The target is a (2Fe-2S) ferredoxin domain-containing protein from Variovorax.

Target sequence: MSHSPPLVEIKLSGVVLVCGDCEERSDGPTKLKAKQVRKELKRDLVHVPGRLRVVQSTCLGLCPKKAMALVAVAGGHAPVAAEVCRDDDVADFAKALSRSIR

Starting nanobody, numbered sequentially along the chain: QVQLVESGGGSVQAGGSLRLSCAASGSTISSNDMAWFRQAPGKGREGVAVIAASGKVFDAVKGRFTISQDNAKNTLYLQMNSLKPEDTAMYYCAAATFTGGGRFYGHEDGYNYWGQGTQVTVSS

Predicted complex (target, then binder):
């Protein structure tokens, strides 16, 4: 065994984490569900170079009132976060992320 | 409108410390999402530290940088410790005044007022 670690190389540019716990809070988002947000993000980010995996997460530590937390982490880029209230906010997040990750 | 003026930049050796200040006028800083960004040559602006109007703080530089504000002076601060050559950049103060909708932290599109910047140069 010269070099067989548990690590494998993957072809991911980054991940977008969508808080699944936010919709369970009594003071959470009123207009957004994590499944719908993930579906919209996958559609909006389809043209981003490389691979961005959009996944549901547990609590991200933001706990925004009337909003859902999003976090994006990509190699070579500082992490970003958003608190989104409606579909337009999700679209704006996707546009900004697309400009940043080229 | 909101005006932001940074100061406190300069040259320092690795391991040193600097404190940046951002004097704000035209709005109360505690009513805004405030942030420090930096931009190295040939790179985009990246968020360094954020303090939201709610009081939430987000740090991006591994606990070496501390954002704070003095509401009486309407001034935002960035305490930078254990400086490294890779911290060399133009540092910007930024603010967001909300008209509704979501918030976008750590990304330049989330902020609509910017200072002119102050240069920080860290030599090895």

Every structure and binding verdict here comes from computation, not measurement.

## Mutant 1: F104T/Y105F

Both changes fall in the binder's CDR3. F104 rests against the target's V80, F93 and A96, while Y105 pairs its backbone with the target's A81 and both packs against and hydrogen-bonds to E83. In the F104T/Y105F variant, the predicted interaction with the target is greatly weakened, so the starting design remains the running best.

The mutant has no reliable bound model from which to read contacts. Threonine probably covers the hydrophobic patch poorly, and phenylalanine lacks tyrosine's hydroxyl, but this pair alone cannot tell us which loss matters.

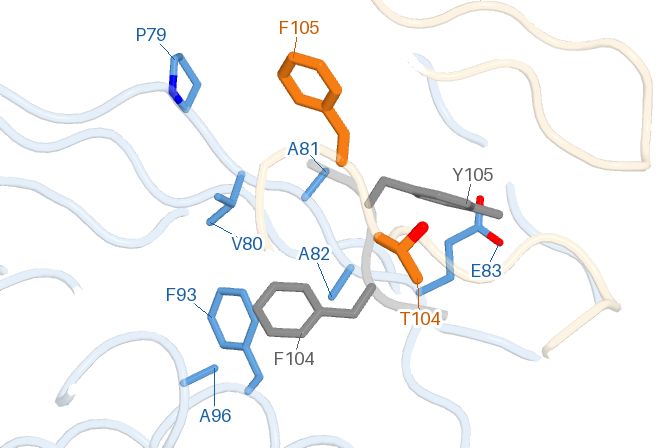
F104T/Y105F laid onto the starting pose near target V80, A81, E83, F93 and A96, with old side chains gray, new ones orange and target residues blue. In every panel, a dashed line is a polar contact in that particular model; only those that persist from model to model count as bonds in the text.

## Mutant 2: H107G/D109T

Further along CDR3, H107 touches the target's V80 and A96 and hydrogen-bonds to S100 and the A96 backbone. The binder's D109 also touches A96 and forms a salt bridge with the target's R99. With H107G/D109T, the predicted outcome is a decline in binding, and the pair is dropped.

The pose becomes uncertain. Glycine gives up the histidine's packing and threonine gives up the charge, and either could loosen the hold on the target helix.

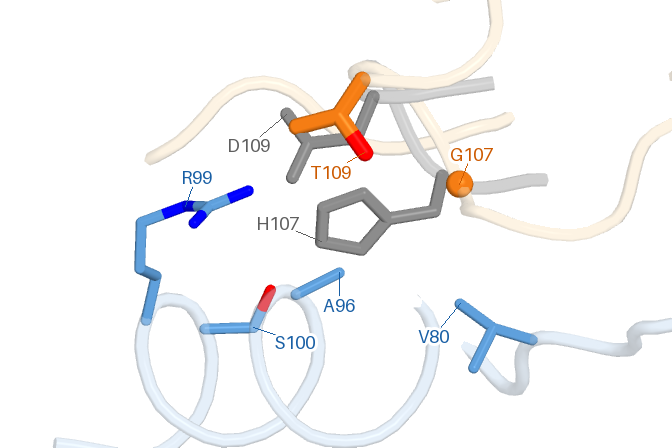
H107G/D109T laid onto the starting pose beside target V80, A96, R99 and S100.

## Mutant 3: F104Y

This change adds a hydroxyl to the binder ring that sits on the target's V80, F93 and A96. Applied to the running best, F104Y is predicted to disfavor binding, and phenylalanine stays.

No dependable pose emerges. A buried hydroxyl needs both room and a hydrogen-bond partner, and these nonpolar side chains may offer neither.

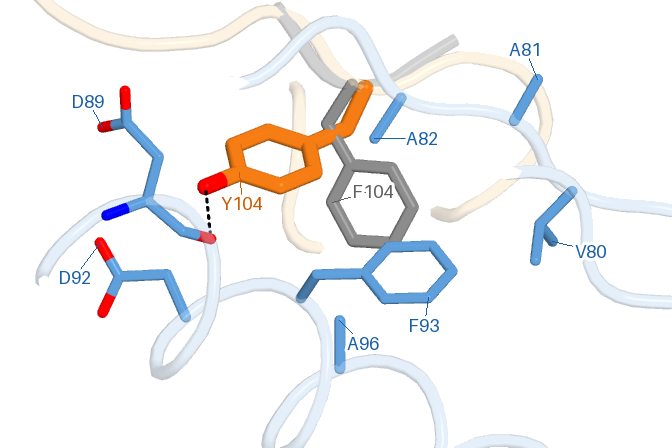
F104Y with target V80, A82, D89, D92, F93 and A96.

## Mutant 4: Y105N

The binder's Y105, which lies against the target's E83 and pairs with the A81 backbone, becomes a small amide. In this variant, the modelled interaction is much weaker, and the change is discarded.

The binder cannot be placed with confidence. Asparagine could in principle keep the backbone pairing and still donate a hydrogen bond, so I suspect the missing piece is the ring's broad packing surface.

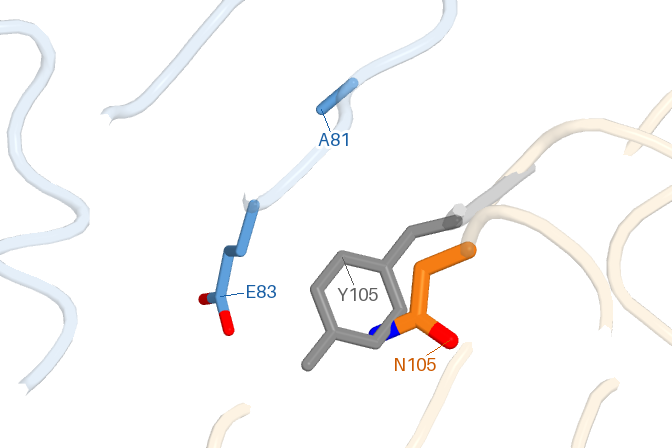
Y105N laid onto the starting pose next to target A81 and E83.

## Mutant 5: D109G

Here the binder loses the side chain that touches the target's A96 and pairs with R99. The computed outcome is a steep decline in binding, so D109 is retained.

There is no trustworthy complex to inspect. The lost salt bridge is the obvious suspect, though glycine may also make the loop floppier.

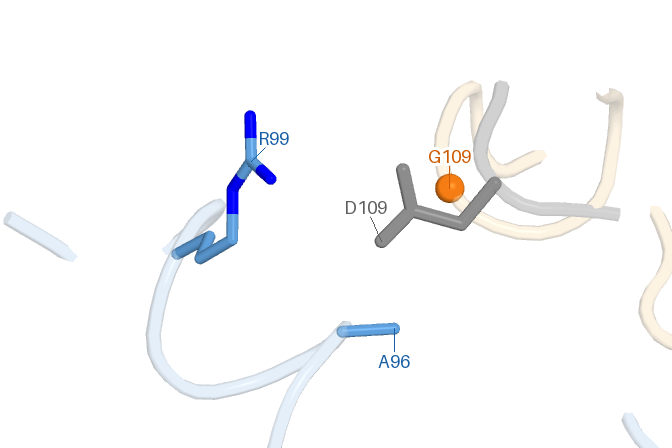
D109G with target A96 and R99.

## Mutant 6: R103N/D109Y

The binder's R103, in CDR3, makes a backbone-to-backbone hydrogen bond with the target's E83, and D109 supplies the charge opposite the target's R99. Applied to the running best, R103N/D109Y is predicted to disfavor binding strongly, and neither change is kept.

The binding mode is unresolved. Tyrosine can stack on an arginine but cannot balance its charge, and asparagine removes a positive charge near E83. Their contributions cannot be separated here.

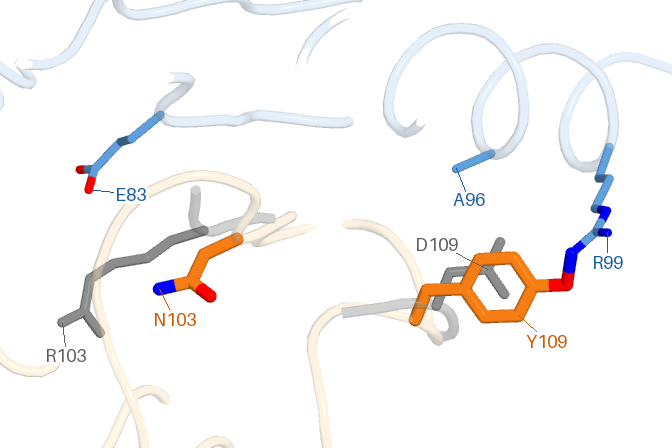
R103N/D109Y with target E83, A96 and R99.

## Mutant 7: D109P

Proline now replaces the binder aspartate that faces the target's A96 and R99. In the D109P variant, the interaction is predicted to be greatly weakened, leaving the running best as it is.

Again the pose is unreliable. Since flexible glycine and rigid proline both fare badly, their shared lack of a carboxylate is the simplest explanation.

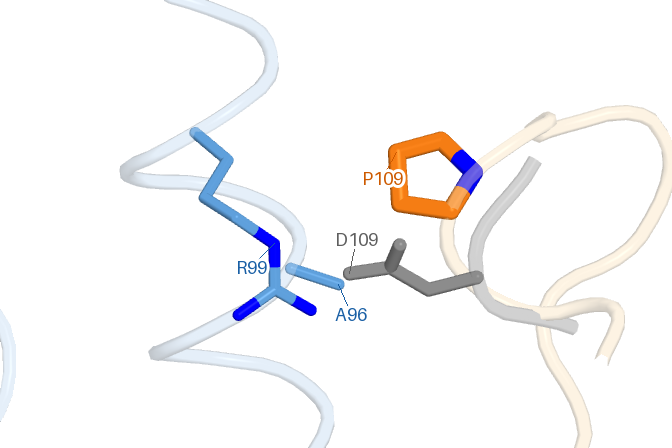
D109P beside target A96 and R99.

## Mutant 8: A52L/F104Y

The binder's A52, in CDR2, has no consistent contact with the target, whereas F104 covers the target's V80, F93 and A96. For A52L/F104Y, the predicted outcome is a decline, and both changes are set aside.

No convincing pose is found. The result resembles F104Y alone, so the leucine shows no sign of compensating for the tyrosine.

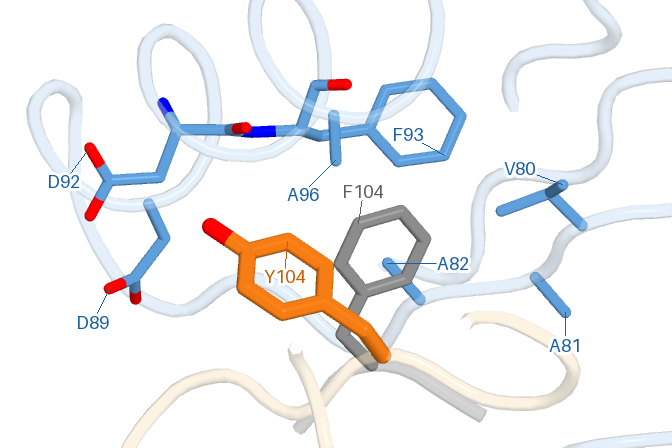
The F104Y change of this mutant, with target V80, A82, F93 and A96.

## Mutant 9: R103L

This time the binder's R103, whose backbone bonds to that of the target's E83, changes on its own. Applied to the running best, R103L is expected to disfavor binding heavily, so arginine stays.

There is no confident model, and the starting contacts do not explain the loss, since leucine has the same backbone groups. Arginine may contribute an attraction to the acidic E83, which neither leucine nor the earlier asparagine could provide.

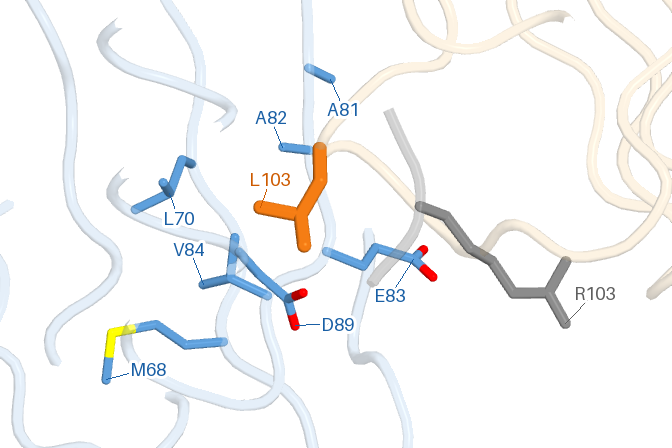
R103L laid onto the starting pose among target M68, L70, E83, V84 and D89.

## Mutant 10: F58L/G106R

F58, in the binder's CDR2, leans on the target's L62, and G106, in CDR3, only grazes the target's V80. In the F58L/G106R variant, the computed interaction is far weaker, and the pair is abandoned.

The pose is again uncertain. Leucine offers less surface to L62, while arginine may crowd V80 or disturb a loop shape that relies on glycine. Either could be responsible.

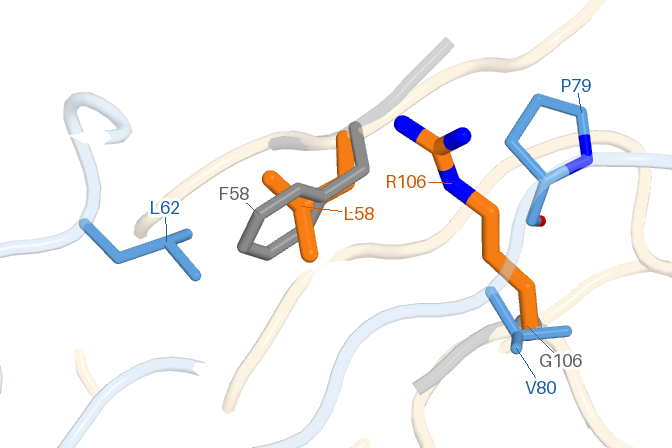
F58L/G106R laid onto the starting pose near target L62, P79 and V80.

## Mutant 11: F104W/Y105L

The binder ring on the target's V80, F93 and A96 grows larger, and its neighbor along the target's A81 and E83 becomes aliphatic. The predicted outcome is a large decline in binding, so the starting design is still the running best.

With no reliable pose, I can only suggest that tryptophan is too bulky for the patch, that leucine is a poor substitute for a flat ring, or both.

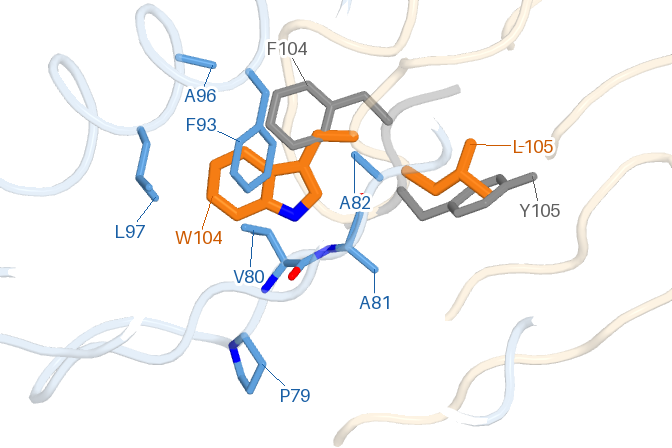
F104W/Y105L laid onto the starting pose by target V80, A81, F93, A96 and L97.

## Mutant 12: Y105F

The binder's Y105 loses only its hydroxyl, at the position that hydrogen-bonds to the target's E83 and pairs with the A81 backbone. Applied to the running best, Y105F is predicted to be roughly neutral, and it is not carried forward.

F105 keeps the backbone pairing and packs against A81 and E83. The hydrogen bond to E83 disappears, but the binder's R103 gains a salt bridge to that residue, which may compensate. Set beside Y105N, this suggests the ring matters more than the hydroxyl. It also points to F104T as the likely problem in mutant 1.

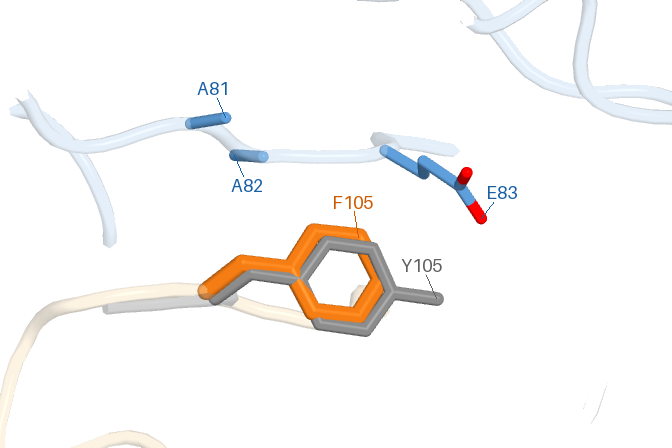
Y105F with target A81, A82 and E83.

## Mutant 13: G102W

G102, in the binder's CDR3, reaches the target only through a backbone hydrogen bond to D89. In the G102W variant, the predicted interaction is strengthened, and this becomes the running best.

The tryptophan spreads over the target's A82, V84, D89, D92 and F93, where strand meets helix. The backbone bond to D89 is gone, and in CDR2 the binder's K56 trades its salt bridge with the target's E83 for a hydrogen bond to the G61 backbone. Covering surface that glycine leaves bare probably outweighs the lost polar contacts.

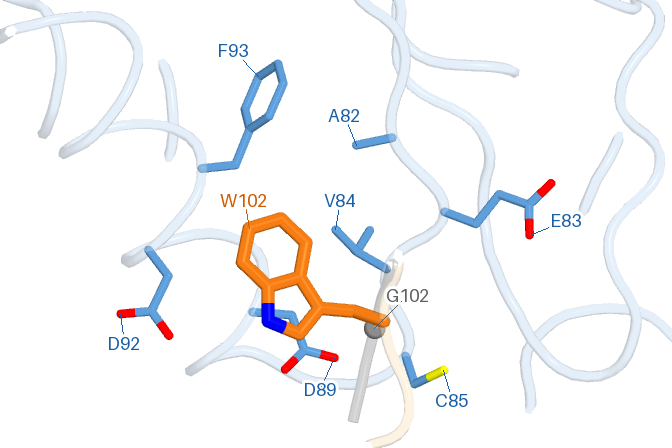
G102W with target A82, V84, D89, D92 and F93.

## Mutant 14: D109G

The glycine change returns, now alongside W102, in a binder whose D109 still forms a salt bridge with the target's R99. The modelled outcome is a sharp decline in binding, so the G102W design stands.

The pose loses its definition, as it did before. Extra packing at position 102 apparently cannot replace the charge pair at this end of the loop.

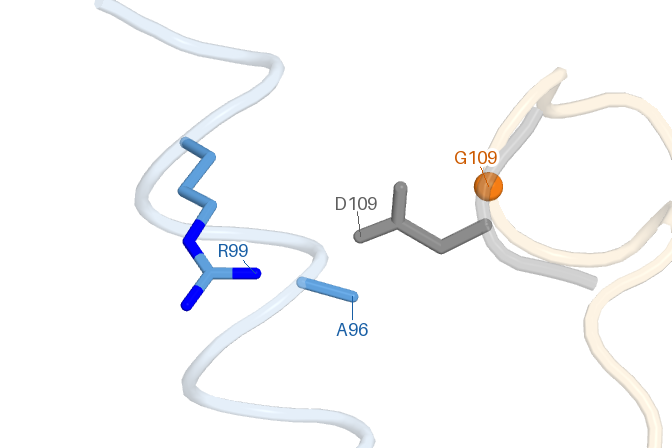
D109G in the G102W background, with target A96 and R99.

## Mutant 15: V57Y/H107L

The binder's V57, in CDR2, makes no persistent target contact. H107 touches the target's V80 and A96 and hydrogen-bonds to S100. Applied to the running best, V57Y/H107L is predicted to favor binding, and both changes join G102W.

L107 gives up the S100 bond but keeps V80 and A96 and adds F93, while Y57 still has no steady contact. Elsewhere in the binder, F104 gains the target's A82 and D92, W102 loses A82 and V84, and F58 loses L62. A better match between leucine and the nonpolar patch is a plausible reason, but neither change is tested alone, and Y57 could act indirectly.

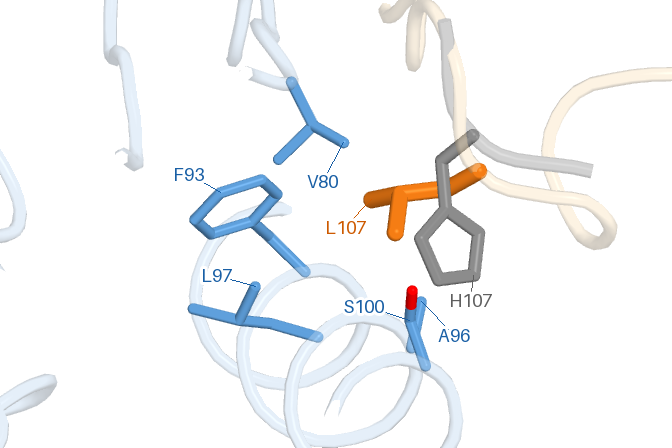
The H107L change of this mutant, with target V80, F93, A96, L97 and S100.

## Mutant 16: D109E

The binder's D109, touching the target's A96 and salt-bridged to R99, is lengthened by a methylene. In the D109E variant, the computed interaction is strengthened, and the change is kept.

E109 preserves both contacts and also packs along R99, as the binder's neighboring E108 now does. Unlike glycine, proline, threonine and tyrosine, glutamate retains the negative charge, and its extra reach probably lets it lie more snugly against the arginine.

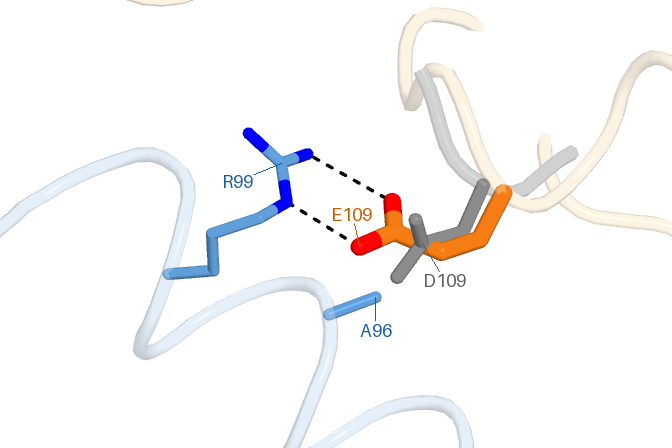
D109E with target A96 and R99.

## What the target asks of a binder

The best design overall is V57Y/G102W/H107L/D109E: QVQLVESGGGSVQAGGSLRLSCAASGSTISSNDMAWFRQAPGKGREGVAVIAASGKYFDAVKGRFTISQDNAKNTLYLQMNSLKPEDTAMYYCAAATFTGGWRFYGLEEGYNYWGQGTQVTVSS

It is predicted to bind far better than the starting nanobody, though the modelled interface is only moderately confident.

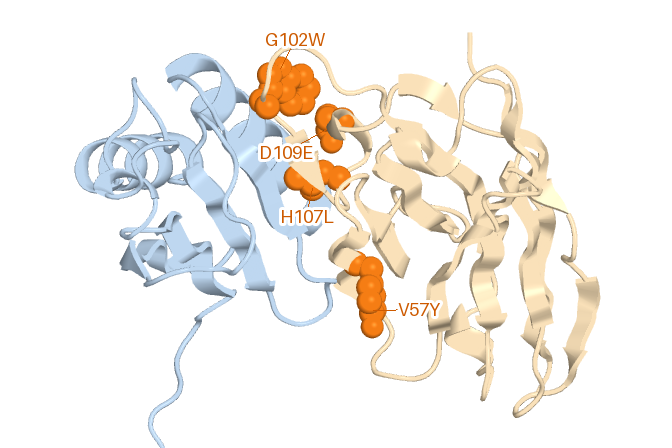
The final complex, with the target pale blue, the binder pale orange and the V57Y/G102W/H107L/D109E side chains as orange spheres.

The predictions favor a CDR3 that runs along the target's strand and covers the adjoining helix. The binder's R103 and Y105 pair their backbones with the target's E83 and A81. Position 103 does best with arginine, and position 105 with an aromatic ring, whose hydroxyl appears optional.

Around the target's F93, the preference is for well-fitted nonpolar side chains. Phenylalanine is favored at binder position 104, where it ends up against the target's A82, D92 and F93. Leucine at 107 covers V80, F93 and A96, although its benefit is seen only together with Y57. Tryptophan is favored over glycine at 102, even though it retains only its D89 contact in the final model.

The target's R99 calls for negative charge. Glutamate is the best residue tried at binder position 109, and E108 also forms a salt bridge with R99 in the final model. At the periphery, the binder's K56 meets the target's G61 and L62, F58 touches L62 again along with A81, and framework A60 rests on A78, though none of these is tested alone.

The predictions argue against removing the acid at 109, putting leucine at 103, adding a hydroxyl at 104 or shrinking 105 to asparagine. Threonine or tryptophan at 104 and the F58L/G106R pair also look unfavorable, with the caveat that those results come from combined changes.